# Recognition of a Trichococcus pathogenicity locus protein by a nanobody

The target is a Trichococcus protein annotated as a pathogenicity locus, and the sequence used may be only one domain of it. The binding site is mostly helical, with adjoining loops, and mixes nonpolar side chains with charged and polar ones.

Target sequence: MNDLQKIPGVGPKMAADLQFLGINRIEDLRDKDPMELYERLCRMTGHRQDPCVLYVFRCAVYYATEKNPEPDKLKWWNWKTEAEPVLSCQKKGDDGNPKKG

Starting nanobody: QVKLQQSGGGLVQPGGSLRLSCAASESISSRNAMGWYRQAPGNQRELVATINNEGNAYYADSVKGRFTISRDNAKNTVYLQMNNLEPGDTAVYYCNLLIDYPSGEYEQYWGQGTQVTVSS

Predicted structure:
């Protein structure tokens, strides 16, 4: 029995994706970079995955690492990119747009 | 230098079956996946199916239920059983080997491709 489905937000499909990436037990997620896992899945499937997959991976690594997980951090949708607030940005005009320079 | 030797392919009628094989030139001790991509003229290469060294498989939605990927680690060989073939399956099929290293680095190897043609 694959125990990956104990992770909040990880159903049969997500567990299969993790197993495909070499994650077979919850402990295999420790010390893993969620972005690296996401990019690897994109690479191996040949297309960009839904961003929610990355959020689930972030939540999964937290779950596997944290001894006393906070309940709000077990909700995968709370793992969207958490950049510093806009007020910490010293340059203007680049919200959400990649640009030259 | 891992080399991938592909075999199989050819011309079949709609509803027919084919089996593709791909053998790696050496055993791979690192975590890896072997599988198949395909490319029809004018289209991007797309994943068909892939299977890791533990036997976990991943399929494109377009082939689920019709194609089965399997692997014999003792022979370093992956097989793709393609059933109920449709004209839309016509493409060049490329074997792929992806090796993951503990460092996070990876390598990929590709076979030369084999033509699969499904037509009356």

Residues are numbered sequentially along each chain, not by an antibody convention. All structures and effects described here come from computation, not experiment.

At the outset, the nanobody's Ala33 (CDR1), Thr50 and Tyr58 (CDR2) gather around target Phe20, while its Asn56 (CDR2) rests on Gln19. From CDR3, Leu98 meets target Met44, Asp100 pairs with Arg40, and Tyr106 lies against Arg43. Framework residues Tyr37 and Leu47 touch target Gly46 and Thr45, respectively. Each mutant is built on, and compared with, the best design so far, called the current lead.

## D100E

With D100E, predicted binding improves over the starting design. In CDR3, aspartate forms a salt bridge with target Arg40, whereas glutamate engages Arg43 as well. Its extra methylene probably helps the carboxylate settle between these positive charges. The mutant becomes the current lead.

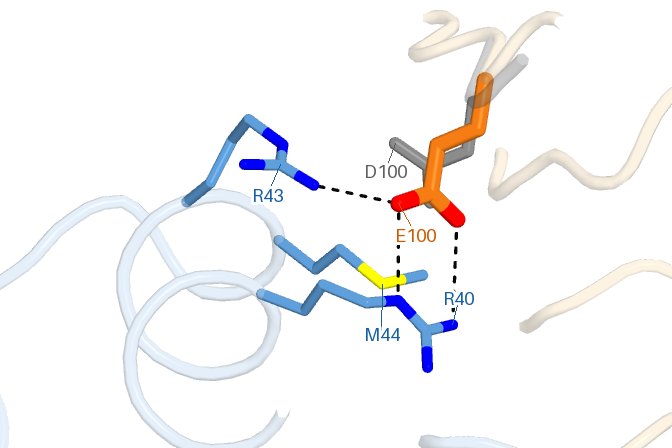
D100E near target Arg40, Arg43 and Met44, with the old binder overlaid on the new pose; in close-ups the old side chain is gray, the new one orange and target residues blue. Dashes in these pictures mark polar contacts in a single prediction; the text goes by what most predictions agree on, which may be fewer bonds.

## Y58L

The Y58L mutant's modelled binding far outperforms the current lead. The CDR2 tyrosine lies against target Phe20 and Thr45 and hydrogen-bonds to Gln49. Leucine keeps Phe20 and picks up Ala16 as the nanobody shifts position. A smaller aliphatic group apparently suits this nonpolar spot well enough to outweigh the lost hydrogen bond. Leu58 is carried forward.

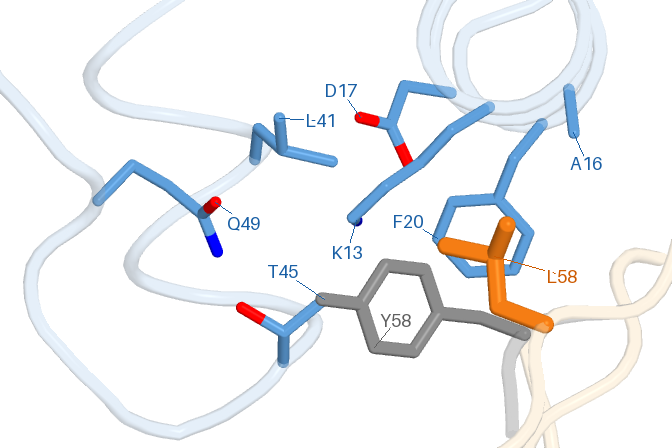
Y58L among target Ala16, Phe20, Thr45 and Gln49.

## A33P

As for A33P, the nanobody is predicted to bind far worse. Proline keeps alanine's contact with target Phe20 and adds Met44, while the binder's Glu100 loses touch with Met44. This exchange hardly explains so large a drop; proline's constrained backbone may distort CDR1. Ala33 stays.

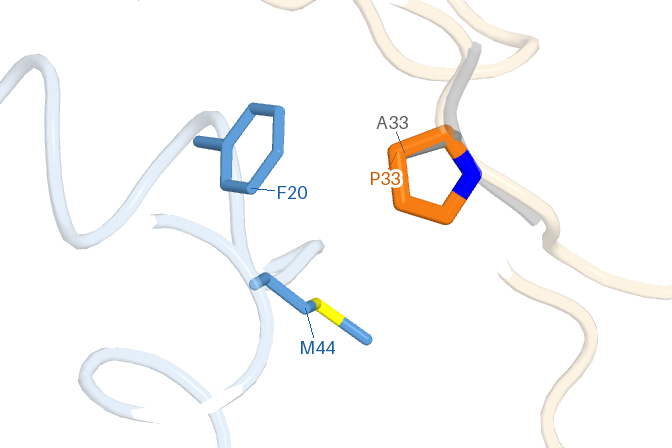
A33P beside target Phe20 and Met44.

## E54V + L58F

With E54V + L58F, computed binding deteriorates sharply versus the current lead. No reliable pose emerges, so the new contacts are unknown. In CDR2, valine cannot reproduce Glu54's hydrogen bond to target Asn24, and phenylalanine puts a ring where leucine fits against Ala16 and Phe20. Either could be responsible, and neither is kept.

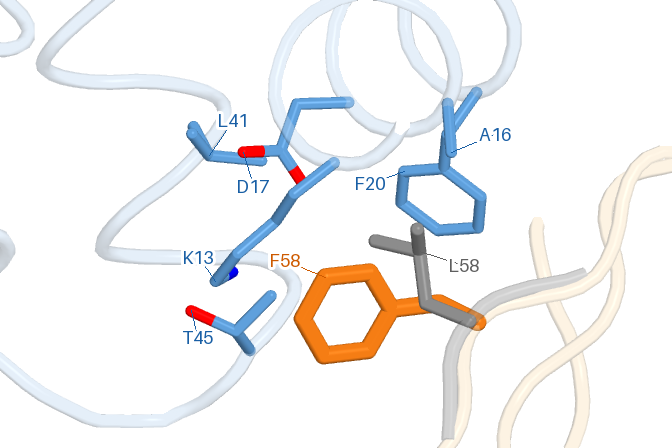
L58F overlaid on the earlier design's pose, near target Ala16 and Phe20.

## L98Y + E100D

The L98Y + E100D mutant's predicted binding parallels the current lead. Tyr98 preserves leucine's packing against target Arg43 and Met44 and adds a hydrogen bond to Arg43. The binder's Tyr37 and Asn52 also gain hydrogen bonds to the target backbone. Asp100 still pairs with Arg40, but leaves Met44 and sits near the like charge of target Glu36. Gains and losses may cancel, and the lead is unchanged.

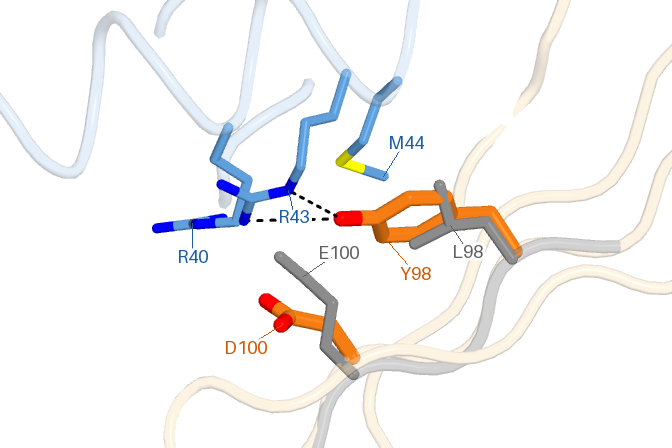
L98Y + E100D with target Arg40, Arg43 and Met44.

## A33V + Y106Q

As for A33V + Y106Q, the nanobody is expected to bind far worse, and it cannot be placed on the target with confidence. Valine enlarges the side chain facing target Phe20, while glutamine removes the CDR3 ring lying against Arg43. Aromatic rings are good partners for arginine, but this pair cannot show which mutation is at fault. The mutant is set aside.

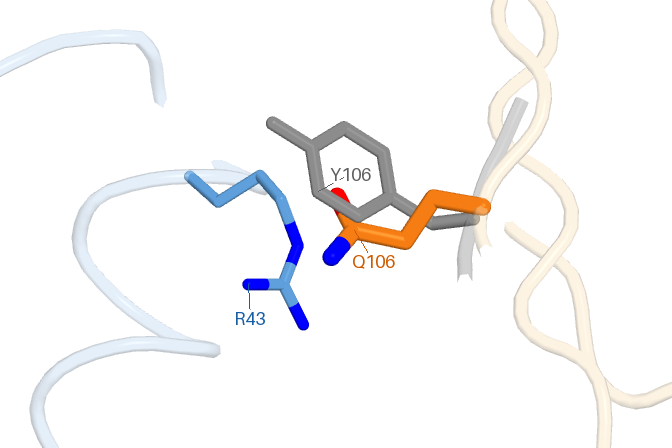
Y106Q overlaid on the earlier design's pose, beside target Arg43.

## R31F + A33V

With R31F + A33V, predicted binding improves over the current lead. Arg31 in CDR1 holds a positive charge close to target Arg40; phenylalanine instead lies against Leu21, Gly22 and Met44. Val33 extends alanine's contact with Phe20 to include Met44. The pose shifts, and the binder's Asn52 hydrogen-bonds to the backbone of target Gln19.

Relieved repulsion and added nonpolar packing plausibly both contribute, though their shares are unknown. Both mutations enter the lead, and valine is evidently tolerated at position 33 in this setting.

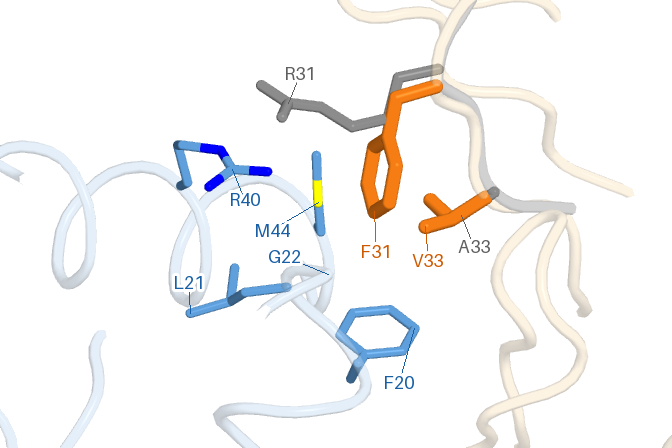
R31F + A33V with target Phe20, Leu21, Gly22, Arg40 and Met44.

## T50W

The T50W mutant's computed binding falls far short of the current lead, with no credible pose. Thr50 in CDR2 sits against target Phe20, which the binder's Val33, Asn52 and Leu58 also surround. There is probably no room for an indole ring, and threonine is retained.

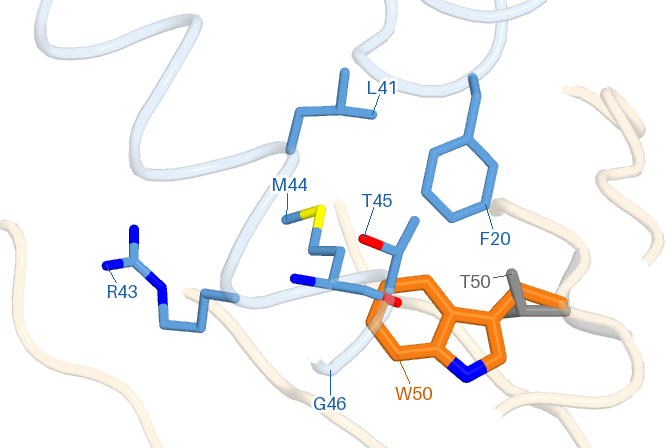
T50W overlaid on the earlier design's pose, near target Phe20, Met44 and Thr45.

## E100W

As for E100W, the nanobody ends up with much weaker predicted binding, and its placement is uncertain. Glu100 pairs with target Arg40 and Arg43 and touches Met44. Tryptophan removes the negative charge and adds bulk, either of which could upset that arrangement. Glutamate stays.

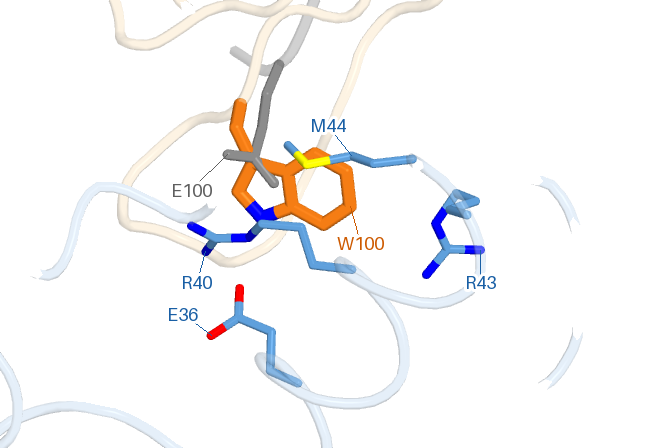
E100W near target Glu36, Arg40, Arg43 and Met44.

## F31M + E100D

With F31M + E100D, modelled binding deteriorates greatly versus the current lead. Met31 only grazes target Arg40, abandoning phenylalanine's contacts with Leu21, Gly22 and Met44. Asp100 still reaches Arg40, Arg43 and Met44, so aspartate can span the arginines in this background. The visible loss is at position 31, although both mutations may contribute. Neither is adopted.

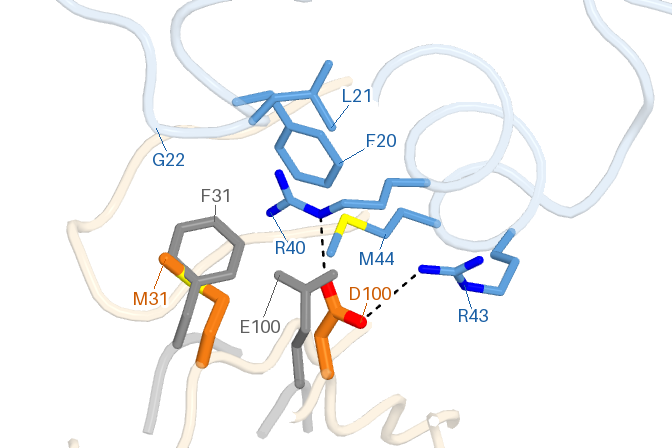
F31M + E100D with target Leu21, Gly22, Arg40, Arg43 and Met44.

## F31R + L98Y

The F31R + L98Y mutant is predicted to underperform the current lead by a wide margin. Arg31 gives up the ring's packing and again approaches the positive charge of target Arg40. Tyr98 keeps leucine's partners and hydrogen-bonds to target Arg43, while the binder's Glu100 loses Met44. Since Tyr98 appeared earlier in a neutral pair, arginine is the likelier liability. The lead stands.

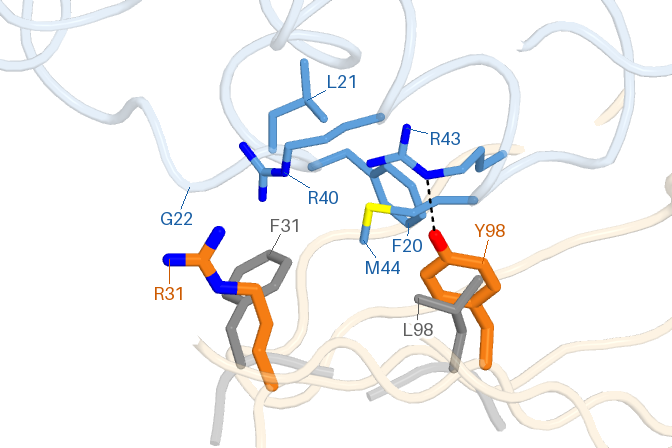
F31R + L98Y with target Leu21, Gly22, Arg40, Arg43 and Met44.

## F31Y + N56Y

As for F31Y + N56Y, the nanobody is expected to bind worse. Tyr31 keeps target Met44 and hydrogen-bonds to the backbone of Phe20, but loses Leu21 and Gly22. Tyr56 still rests on target Gln19, yet trades asparagine's backbone hydrogen bond there for one to Asn24, which the binder's Glu54 relinquishes. The new polar contacts seem not to repay those lost, and the pair is dropped.

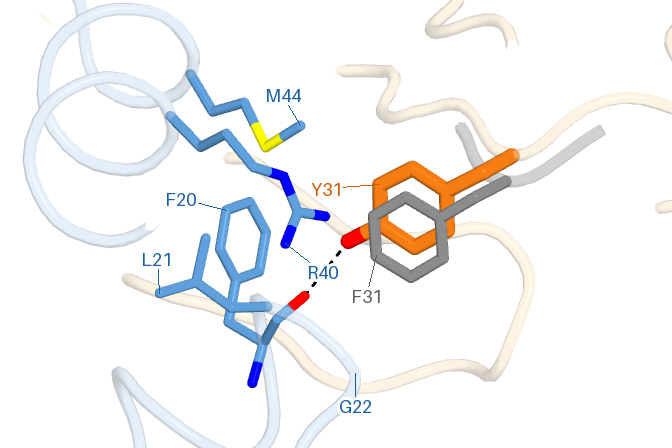
F31Y beside target Phe20, Leu21, Gly22 and Met44.

## V33A + E100D

With V33A + E100D, computed binding deteriorates markedly versus the current lead. Ala33 still touches target Phe20, and Asp100 still pairs with Arg40 and Arg43, but both shortened side chains lose Met44. This suggests that enclosing the methionine matters even when the salt bridges survive. Val33 and Glu100 remain.

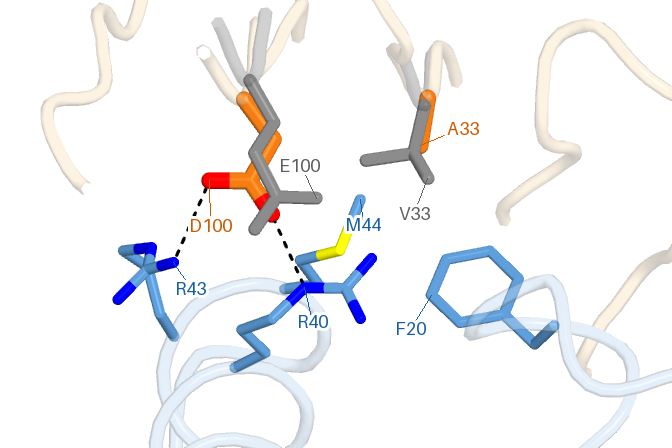
V33A + E100D with target Phe20, Arg40, Arg43 and Met44.

## L58Y + E100D

The L58Y + E100D mutant's predicted binding lags far behind the current lead. Tyr58 keeps target Phe20 but exchanges Ala16 for Thr45, while Asp100 holds its salt bridges and Met44. The binder's Tyr37 loses Thr45 and its hydrogen bond to the backbone of Gly46, and Leu98 loses Met44. The disturbance thus spreads beyond the mutated positions, and the pair is rejected.

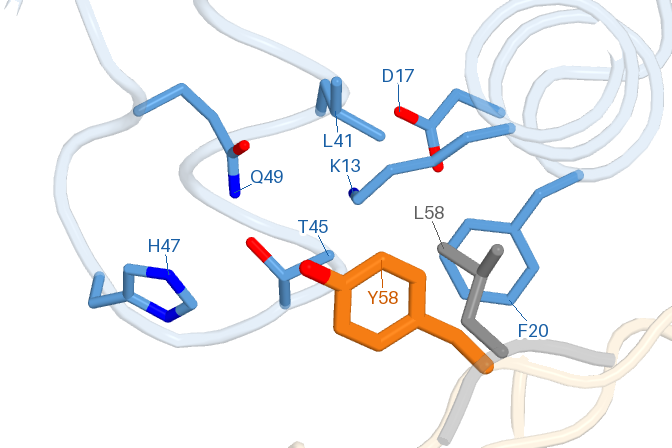
L58Y near target Phe20, Thr45, His47 and Gln49.

## F31I

As for F31I, the nanobody ends up binding worse in the prediction. Isoleucine merely brushes target Arg40 and Met44, leaving Leu21 and Gly22. This single mutation shows that hydrophobicity alone is insufficient: phenylalanine's reach and flat face probably matter too. Phe31 is kept.

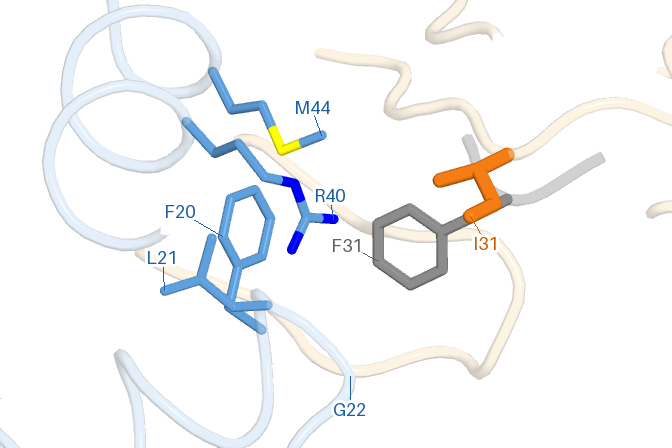
F31I beside target Leu21, Gly22, Arg40 and Met44.

## F31I + E100D

With F31I + E100D, modelled binding deteriorates steeply versus the current lead. Ile31 again makes only glancing contact, and Asp100 retains all of glutamate's partners. However, the binder's Tyr37 loses target Thr45, and Leu58 loses Ala16. The drop exceeds that of F31I alone, suggesting that the shorter acid keeps its salt bridges at a cost to the fit elsewhere. The lead is unchanged.

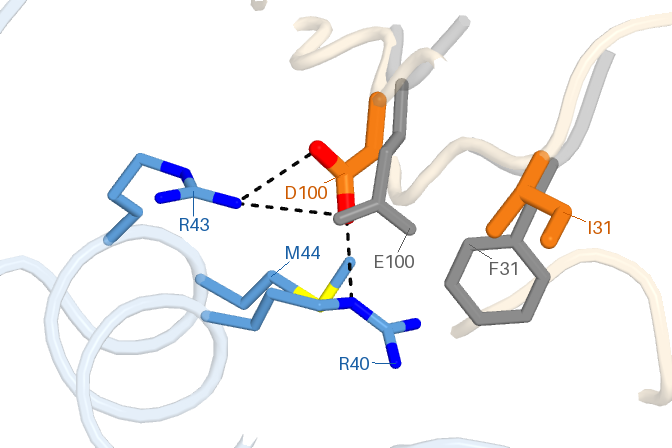
F31I + E100D with the old binder overlaid on the new pose, showing target Arg40, Arg43 and Met44.

## L58K + E100D

The L58K + E100D mutant's expected binding underperforms the current lead. Lys58 loses target Ala16, lies along Phe20 and Thr45, and forms a salt bridge with Asp17, but also nears the positive Lys13. Asp100 keeps glutamate's contacts, while the binder's Tyr37 loses Thr45. Repulsion may offset the new ion pair, though aspartate could also account for the decline. Neither mutation is retained.

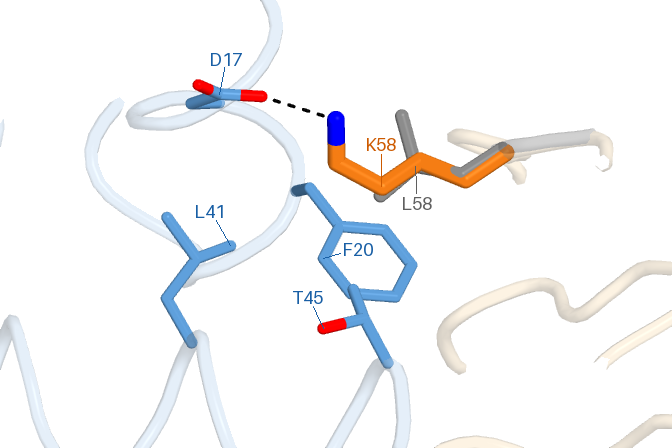
L58K with the old binder overlaid on the new pose, near target Asp17, Phe20 and Thr45.

## L58Y

As for L58Y alone, the nanobody is predicted to bind far worse. Tyrosine touches target Phe20 and Thr45 and hydrogen-bonds to His47, but forfeits Ala16, and the binder's Tyr37 again loses Thr45. The ring appears to compete with the framework for that threonine. This mutation suffices for a large loss without E100D, and Leu58 stays.

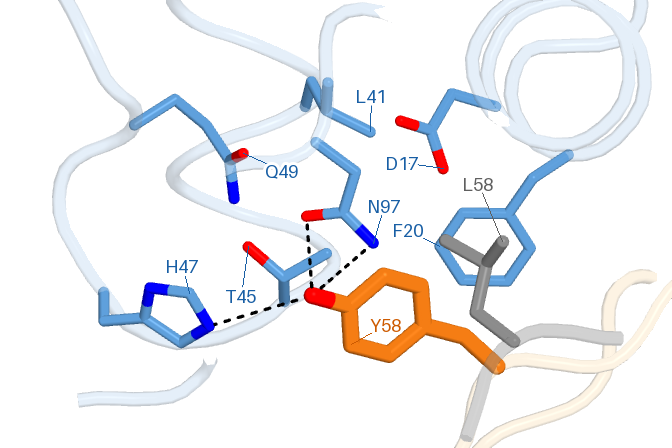
L58Y among target Phe20, Thr45, His47 and Gln49.

## V33N + E54L

With V33N + E54L, computed binding deteriorates heavily versus the current lead, and the pose shifts. Asn33 keeps target Phe20 but loses Met44, placing a polar amide in nonpolar surroundings. Leu54 cannot replace glutamate's hydrogen bond to target Asn24 and finds no lasting partner. Both changes plausibly hurt, and neither is kept.

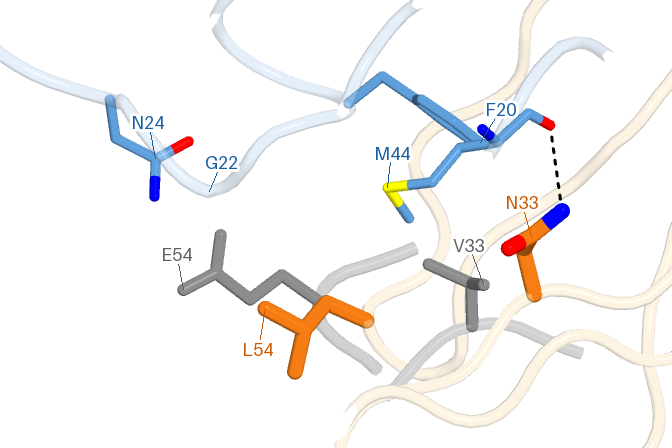
V33N + E54L with target Phe20, Gly22, Asn24 and Met44.

## What the target asks of a binder

The best design overall is R31F + A33V + Y58L + D100E. Its modelled interface is confident, and its predicted binding is far better than that of the starting nanobody.

Final sequence: QVKLQQSGGGLVQPGGSLRLSCAASESISSFNVMGWYRQAPGNQRELVATINNEGNALYADSVKGRFTISRDNAKNTVYLQMNNLEPGDTAVYYCNLLIEYPSGEYEQYWGQGTQVTVSS

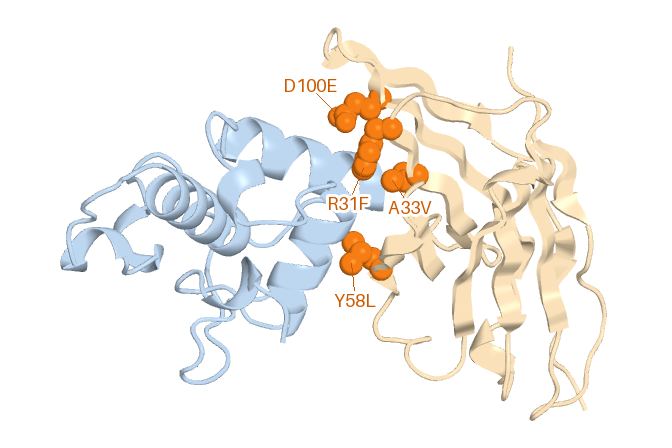
The final complex, with the target pale blue, the binder pale orange and the side chains that differ from the start shown as orange spheres.

The predictions favor closely fitted packing around target Phe20 and Met44. On the binder, this means phenylalanine at 31 to cover Leu21, Gly22 and Met44, valine at 33 to span Phe20 and Met44, a small residue such as threonine at 50, and leucine at 58 against Ala16 and Phe20. They also favor an acid at 100, preferably glutamate, facing target Arg40 and Arg43.

Supporting contacts come from the binder's Asn52 and Asn56 on the backbone around target Gln19, Glu54 on Asn24, Leu98 and Tyr106 on Arg43, and Tyr37 and Leu47 around Thr45. None of these positions is tested alone, so their individual importance is less certain.

The predictions argue against a positive charge or an aliphatic substitute at binder position 31, proline at 33, tryptophan at 50 or 100, and tyrosine at 58. In these models, an added hydrogen bond or salt bridge does not make up for disturbed nonpolar packing.